Researcher: The target is a PAAR motif-containing protein from Collimonas, possibly a single domain of it: MVMRNWLCEPDKPETGGYILPNPAITVTVGNNIRAALIGSKAYCEACKSIGMIAKAGSPRRMNFMGEIALDHDILLCKCPKPPRMIATSTSTHQYDDMAQGAGIAPSATAAVSTLLTSAGSASPP

The starting nanobody, numbered sequentially along its chain, is: QVQLVESGGGLVQVGGSLRLSCVVSGSIDDLDILGWYRQAPGKRREMVADIFYGGRTKYAGSVKGRFTISRDNAKKTSYLQMNNVKPEDTGVYYCRLATLDDYWGQGTQVTVSS

A model of the two together, with the target as the first chain:
């Protein structure tokens, strides 16, 4: 059993940055701190791009208006290696994604698509 | 089809002021980050300022206190107010829209003369 903290809007990628506020999300932890969802946008300071928060570890998630993102989920920004999201806003809201019981390494990433090769040819002269 | 069009570039004296504008056109709803970047001859393009949808701003250290970025979400426009300009501010200024994709303007020349 590996408990992972809920990711919340004040939390950041390991590379710096922040999660973009989404006022439509009404799921909160203490003191009205808004939870982040899988698919939430975040800004990565290292590559200065916006990405979507995606699952690491098991696909199992708590679902209230969407799936709650967890500590060490990945940010699919333009970094060559997706940075990890670091959950520091709550220690009381946790979830076991059951990765260890399913034989999946905790925080394992899904296979990465090779679609990135088409983006580099559009640079201006 | 998304286009970014800069305006307001030109010649400005050292210590003077200039205001750049960037209008985003096309079918795009997500204006997450509007930014200004610049490139001097022989140098890499560098971030000057970013403004996020909610109004948070970030500045390069070399322009902080002198430049102000703002946005008008209804007009899909960002502005860069350049005050107390220095020769080092000379370059091509590019507007950027960053969302899940990146969009760039064609650039506008700013030349600081003594």
């Amino acid at each position: 059993m590996v408990m992972r903290n809920w990711l919340c809007e004040p939390d950041k990628p390991e590379t710096g940055g922040y999660i973009l506020p989404n006022p439509a999300i009404t799921v909160t932890v203490g003191n009205n701190i808004r939870a982040a969802l899988i698919g939430s946008k975040a800004y990565c300071e290292a590559c200065k791009s916006i990405g979507m928060i995606a699952k690491a570890g098991s696909p199992r998630r708590m679902n209230f208006m969407g799936e709650i993102a967890l500590d060490h989920d990945i940010l699919l920004c333009k970094c060559p290696k997706p940075p990890r999201m670091i959950a520091t806003s709550t220690s009381t809201h946790q979830y076991d994604d059951m990765a260890q019981g399913a034989g999946i390494a905790p925080s394992a990433t899904a296979a990465v698509s090779t679609l990135l090769t088409s983006a580099g040819s559009a640079s201006p002269p | 089809q998304v286009q970014l069009v800069e305006s307001g570039g030109g010649l400005v004296q050292v210590g003077g002021s200039l205001r750049l504008s960037c209008v985003v056109s096309g079918s795009i709803d997500d204006l997450d980050i509007l930014g200004w970047y610049r490139q001097a001859p022989g140098k890499r393009r560098e971030m000057v300022a970013d403004i996020f949808y909610g109004g948070r701003t970030k500045y390069a250290g070399s322009v902080k206190g002198r430049f102000t970025i703002s946005r008008d979400n209804a007009k899909k426009t960002s502005y860069l107010q350049m005050n107390n300009v220095k020769p080092e501010d000379t370059g091509v200024y590019y507007c950027r829209l960053a969302t899940l994709d990146d969009y760039w303007g064609q650039g506008t020349q700013v030349t600081v003369s003594s």

Modeller: All structures and binding effects discussed here are computed, not measured.

Researcher: What does L100D/D102E do in the nanobody's CDR3?

Modeller: Predicted affinity decreases sharply. In the starting design, L100 lies against target K41, I50, G51 and M52, while D102 forms a salt bridge with target K78. The mutant has no reliable pose. Glutamate keeps the charge at 102, so putting aspartate on a largely nonpolar patch seems the likelier problem, though the substitutions are not separated.

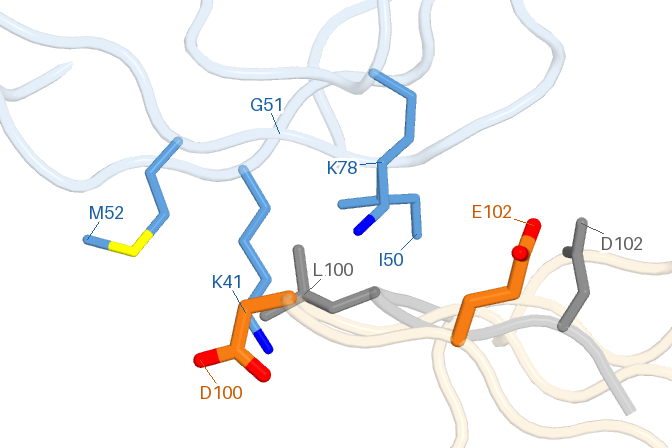
L100D/D102E near target K41, I50, G51, M52 and K78, with old side chains gray, new ones orange and target residues blue. Throughout, dashed lines are the polar contacts of just the one model drawn; some don't hold up in repeat predictions, and the text doesn't count them.

Researcher: And F52Y/L100G, on the starting design?

Modeller: There is a large decrease in predicted affinity. F52 in CDR2 rests against target Y18 and Y43, and tyrosine adds a hydroxyl to that ring. Glycine removes the side chain at 100 altogether, plausibly leaving a gap, but the mutant's placement is too uncertain to tell.

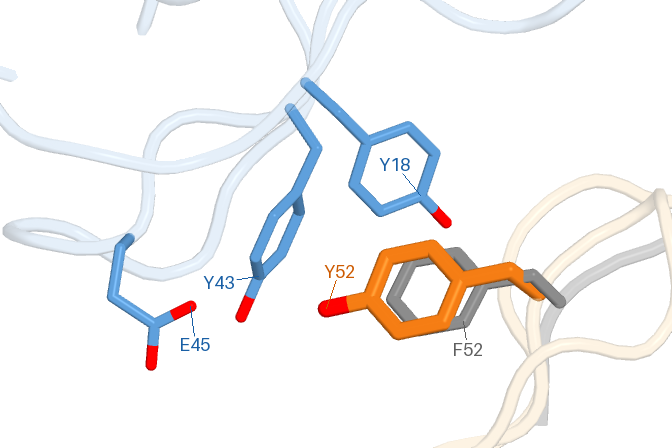
F52Y laid onto the earlier pose, beside target Y18, Y43 and E45.

Researcher: What about D30Y/R56K?

Modeller: Predicted affinity decreases. D30 in CDR1 pairs with target K41, and R56 in CDR2 leans on target Y18. Tyrosine gives up the negative charge, while lysine stays positive but lacks arginine's flat end. No dependable pose shows which matters.

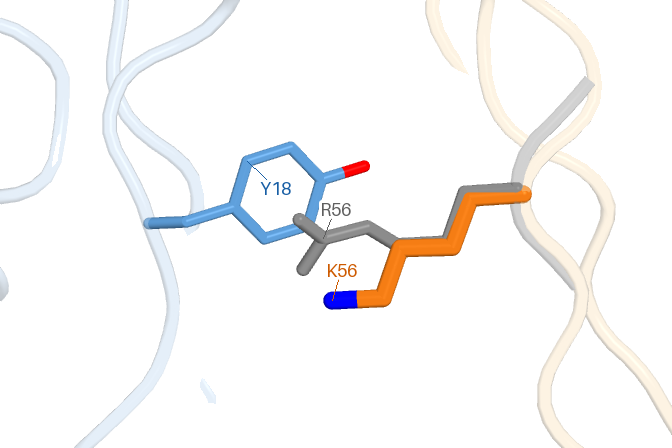
R56K beside target Y18.

Researcher: How does K58V/R96K fare?

Modeller: It brings a steep decrease in predicted affinity, with no trustworthy pose. K58 in CDR2 makes a salt bridge to target E45, which valine cannot do. R96 in CDR3 hydrogen-bonds to the backbone of target K48, and lysine may lack the reach or geometry to replace it.

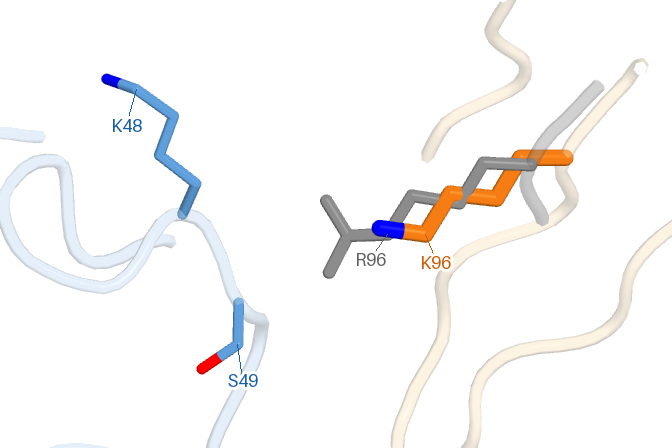
R96K near target K48 and S49.

Researcher: What happens with D30S/D32K/L100N?

Modeller: Predicted affinity decreases greatly, and the binding arrangement is unresolved. Like D30, D32 in CDR1 pairs with target K41, and it also contacts target L20 and I50. The mutant removes both acids, brings in a positive charge that could repel K41, and makes position 100 polar. Any of these might contribute.

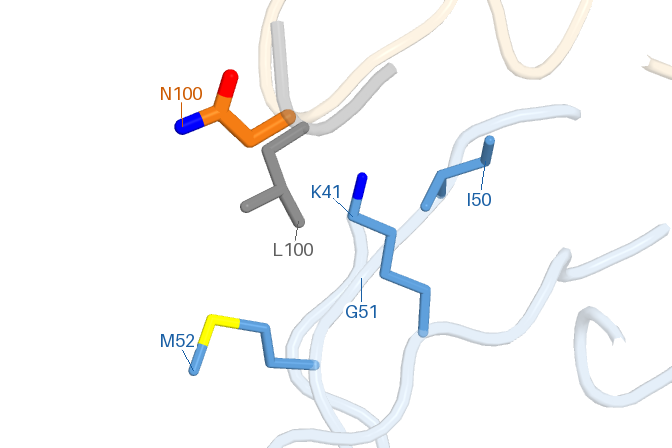
L100N laid onto the earlier pose, near target K41, I50, G51 and M52.

Researcher: And I33Y/R96T/L100D?

Modeller: The decrease in predicted affinity is large. I33 in CDR1 sits against target Y43 and I50, where tyrosine may be too bulky. Threonine is probably too short for R96's backbone hydrogen bond, and aspartate again replaces a nonpolar contact. Without a credible pose, these remain inferences.

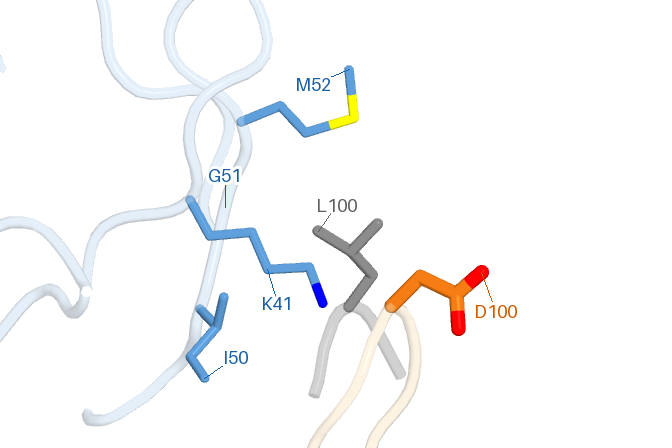
L100D laid onto the earlier pose, near target K41, I50, G51 and M52.

Researcher: What does I33L/L34M/R56K give?

Modeller: Predicted affinity increases, so this mutant becomes the incumbent, the design to build on and compare against. L33 keeps the contact with target Y43, though not with I50 in this pose. K56 lies on target Y18 as arginine did, and CDR1 position 34 has no consistent target contact either way. The contacts do not explain the gain. R56K is evidently tolerated here, which points toward D30Y as the cause of their earlier joint decrease.

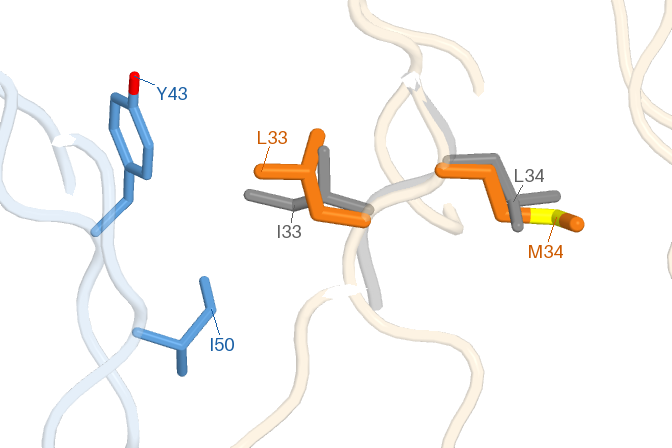
I33L/L34M with target Y43 and I50.

Researcher: What about D29S/T99N on that incumbent?

Modeller: An increase in predicted affinity follows, and both substitutions carry forward. Position 29 in CDR1 makes no lasting target contact as aspartate or serine, and position 99 in CDR3 only grazes target I50 before and after. An effect on loop shape is possible, but the contacts offer no explanation.

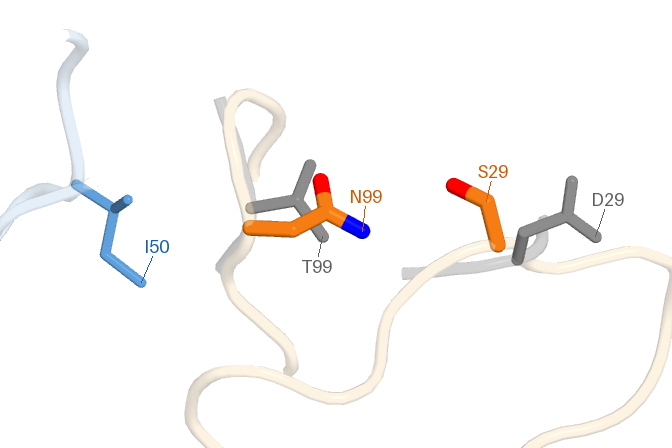
D29S/T99N with target I50.

Researcher: How does K56L/K58N/N99W compare?

Modeller: Predicted affinity decreases substantially, and no convincing pose emerges. Leucine changes the side chain lying on target Y18, asparagine removes the charge paired with target E45, and tryptophan adds bulk where N99 merely brushes target I50. The lost salt bridge is a suspect shared with the K58V mutant.

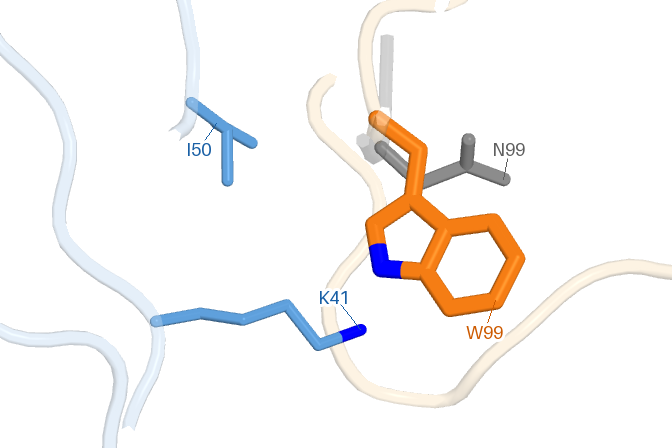
N99W laid onto the earlier pose, near target K41 and I50.

Researcher: And the neighbouring substitutions N99P/L100I?

Modeller: They produce a major decrease in predicted affinity, leaving the pose uncertain. Proline restricts the backbone right beside L100, and isoleucine moves the side chain's branch closer to the backbone. Together they may spoil the fit against the target stretch from I50 to M52, even though position 100 stays nonpolar.

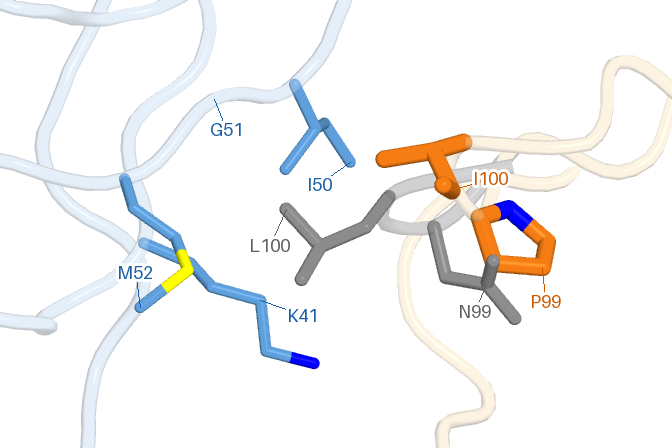
N99P/L100I laid onto the earlier pose, near target K41, I50, G51 and M52.

Researcher: What comes of D50W/K58Y in CDR2?

Modeller: Predicted affinity decreases steeply. Nanobody D50 only skims target Y43, and there may be no room for tryptophan. Tyrosine at 58 cannot supply the charge for target E45. The mutant cannot be placed reliably, so neither explanation is confirmed.

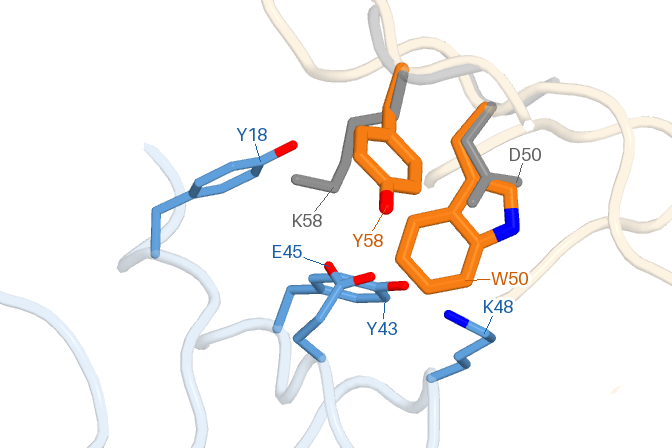
D50W/K58Y laid onto the earlier pose, near target Y18, Y43, E45 and K48.

Researcher: What about D30F/R96S?

Modeller: This pair gives a large decrease in predicted affinity and no well-defined pose. Phenylalanine cannot form D30's salt bridge with target K41, and serine is unlikely to reach the backbone of target K48 as R96 does. Either loss could matter.

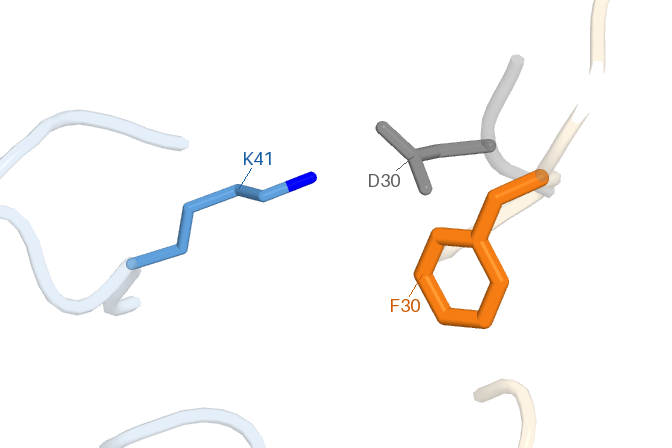
D30F laid onto the earlier pose, beside target K41.

Researcher: How does D50E/K56R/N99T do?

Modeller: Predicted affinity increases, making this the incumbent. Positions 56 and 99 return to their starting residues, with R56 on target Y18 and T99 just brushing target I50. E50 keeps aspartate's charge on a longer side chain, yet still makes only slight contact with target Y43. These contacts are essentially unchanged, so they do not account for the gain, and no single substitution can take the credit.

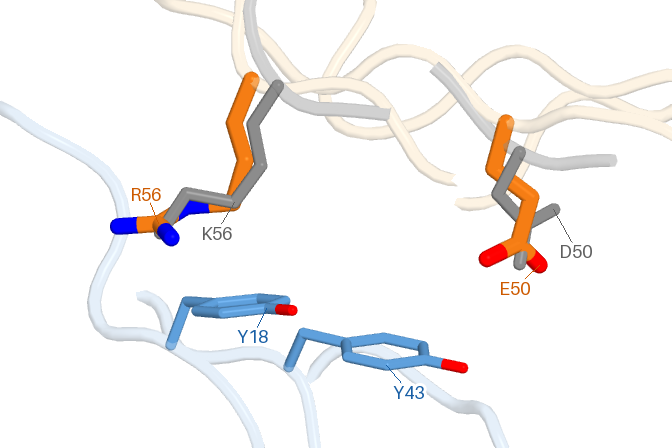
D50E/K56R near target Y18 and Y43.

Researcher: What does F52L/L100I do to that design?

Modeller: It decreases predicted affinity. L52 keeps target Y18 but loses Y43. I100 contacts target K41, G51 and M52, whereas the incumbent's L100 covers I50, G51 and M52. Elsewhere, nanobody D32 loses its packing on target I50, and R56 its packing on target Y18. Both substitutions remain hydrophobic, suggesting that shape matters too.

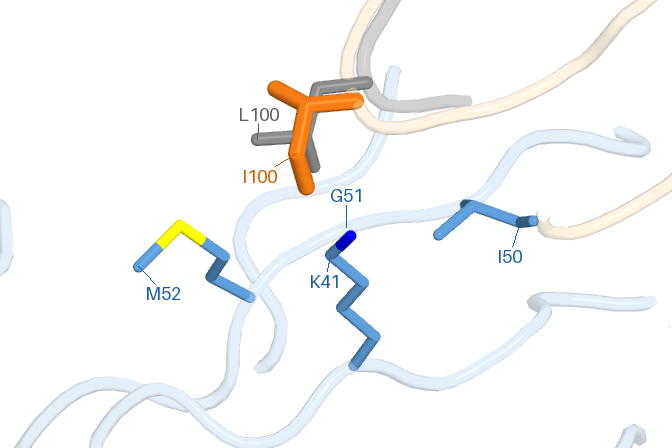
L100I near target K41, I50, G51 and M52.

Researcher: And K58W/T99G/L100F?

Modeller: Predicted affinity decreases heavily, with no reliable pose. The incumbent's K58 lies on target Y18 and pairs with E45, despite the like charge of target K48 nearby. Tryptophan forfeits that pairing. Glycine may loosen CDR3 where T99 grazes target I50, and phenylalanine may be too large for leucine's place.

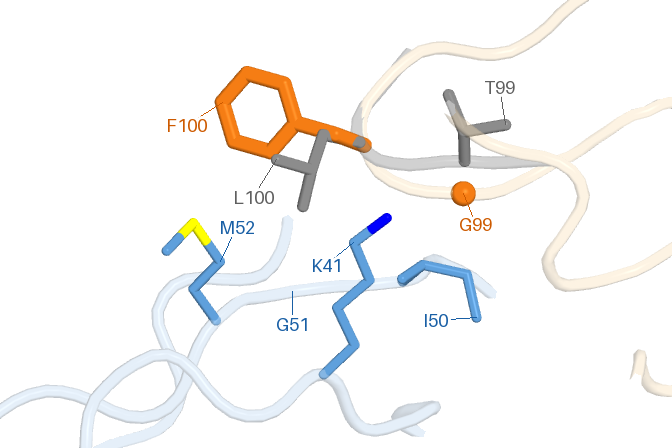
T99G/L100F laid onto the earlier pose, near target K41, I50, G51 and M52.

Researcher: What happens with F52L/G54A?

Modeller: The result is a decrease in predicted affinity. L52 again holds target Y18 but not Y43, and A54 in CDR2 loses glycine's faint contact with target P21. The D32 packing on target I50 and the R56 packing on target Y18 also disappear again. Since both F52L mutants share these losses, the ring probably helps seat the surrounding interface.

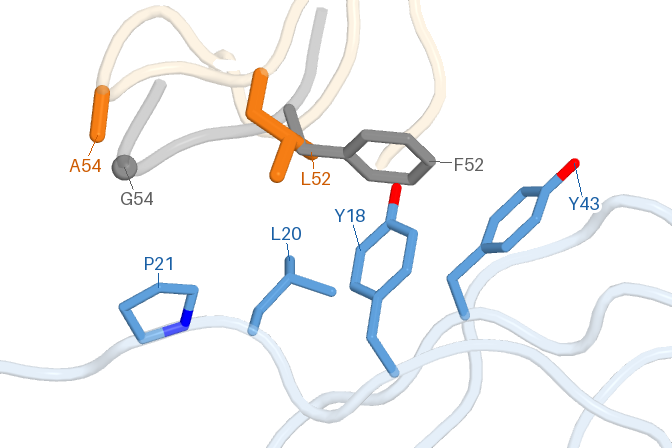
F52L/G54A near target Y18, L20, P21 and Y43.

Researcher: What about E50D/Y53D/K58Y, all in CDR2?

Modeller: Predicted affinity decreases sharply. D50 skims target Y43 just as E50 does. Y53 rests on target P21, a favourable pairing of aromatic ring and proline, and D53 has no steady contact to replace it. Y58 only brushes target Y18, Y43 and E45, so the salt bridge is gone. The changes at 53 and 58 are the likelier causes.

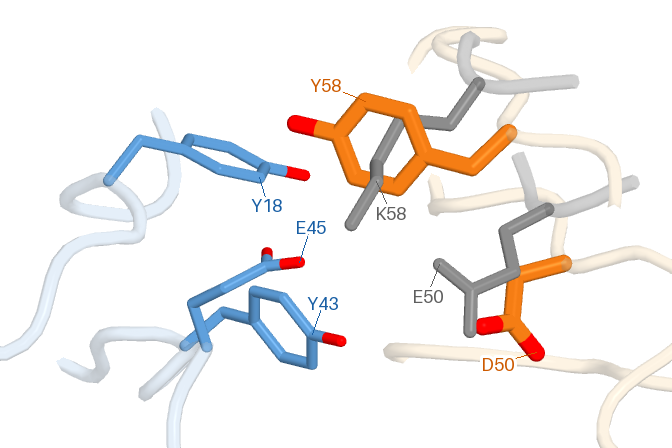
E50D/K58Y near target Y18, Y43 and E45.

Researcher: And D30N/L33S/K58T?

Modeller: A large decrease in predicted affinity results, without a dependable pose. Asparagine resembles D30 but lacks the charge for target K41. Serine offers little to replace L33, which contacts both target Y43 and I50 in the incumbent, and threonine cannot form a salt bridge with target E45. Their individual costs are unknown.

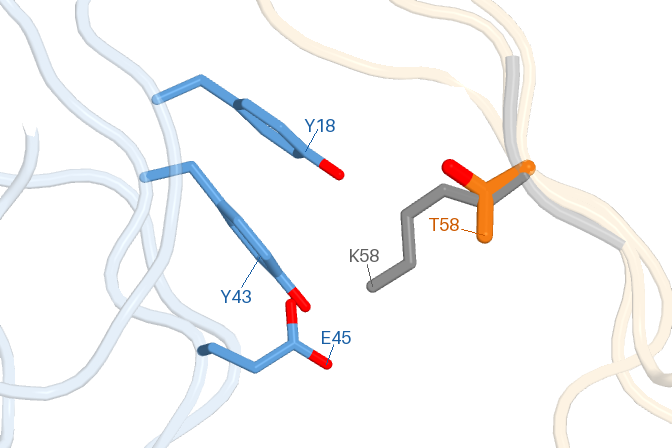
K58T laid onto the earlier pose, near target Y18, Y43 and E45.

Researcher: Which design comes out best overall?

Modeller: The incumbent, which differs from the start by D29S/I33L/L34M/D50E. Its predicted affinity is far higher than the starting design's, and its interface is modelled with moderate confidence.

Its sequence is: QVQLVESGGGLVQVGGSLRLSCVVSGSISDLDLMGWYRQAPGKRREMVAEIFYGGRTKYAGSVKGRFTISRDNAKKTSYLQMNNVKPEDTGVYYCRLATLDDYWGQGTQVTVSS

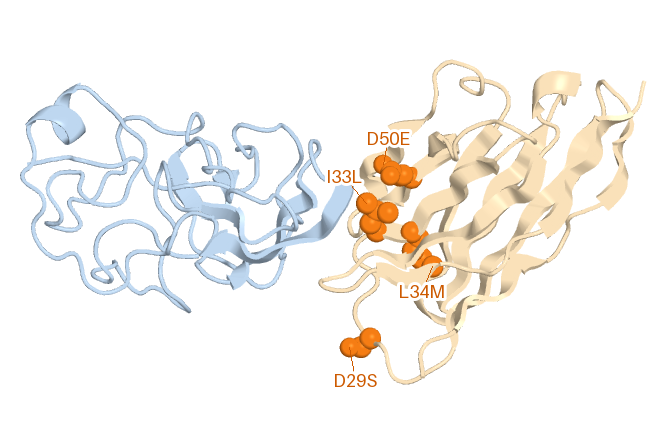
The final complex, with the target pale blue, the nanobody pale orange and side chains that differ from the start as orange spheres.

Researcher: What does this target want from a binder?

Modeller: The predictions favor closely fitting nonpolar side chains supported by matched charges. On the nanobody, that means leucine at 100 against target I50, G51 and M52, leucine at 33 against target Y43 and I50, and phenylalanine at 52 spanning target Y18 and Y43. Y53 covers target P21, and arginine or lysine at 56 can lie on target Y18.

The favored charges are acids at 30 and 32 for target K41, lysine at 58 for target E45, and an acid at 102 for target K78. Arginine at 96 supplies the hydrogen bond to the target K48 backbone.

The predictions argue against neutralizing or reversing those charges, shrinking the ring at 52, or adding bulky aromatics at 33, 50 or 99. Every mutant that replaces D30, F52, K58, R96 or L100 has lower predicted affinity, even with a similar side chain. Substitutions always come in combination, so the evidence for any one position is indirect. The predicted gains come from modest changes around these main contacts, with their chemistry preserved.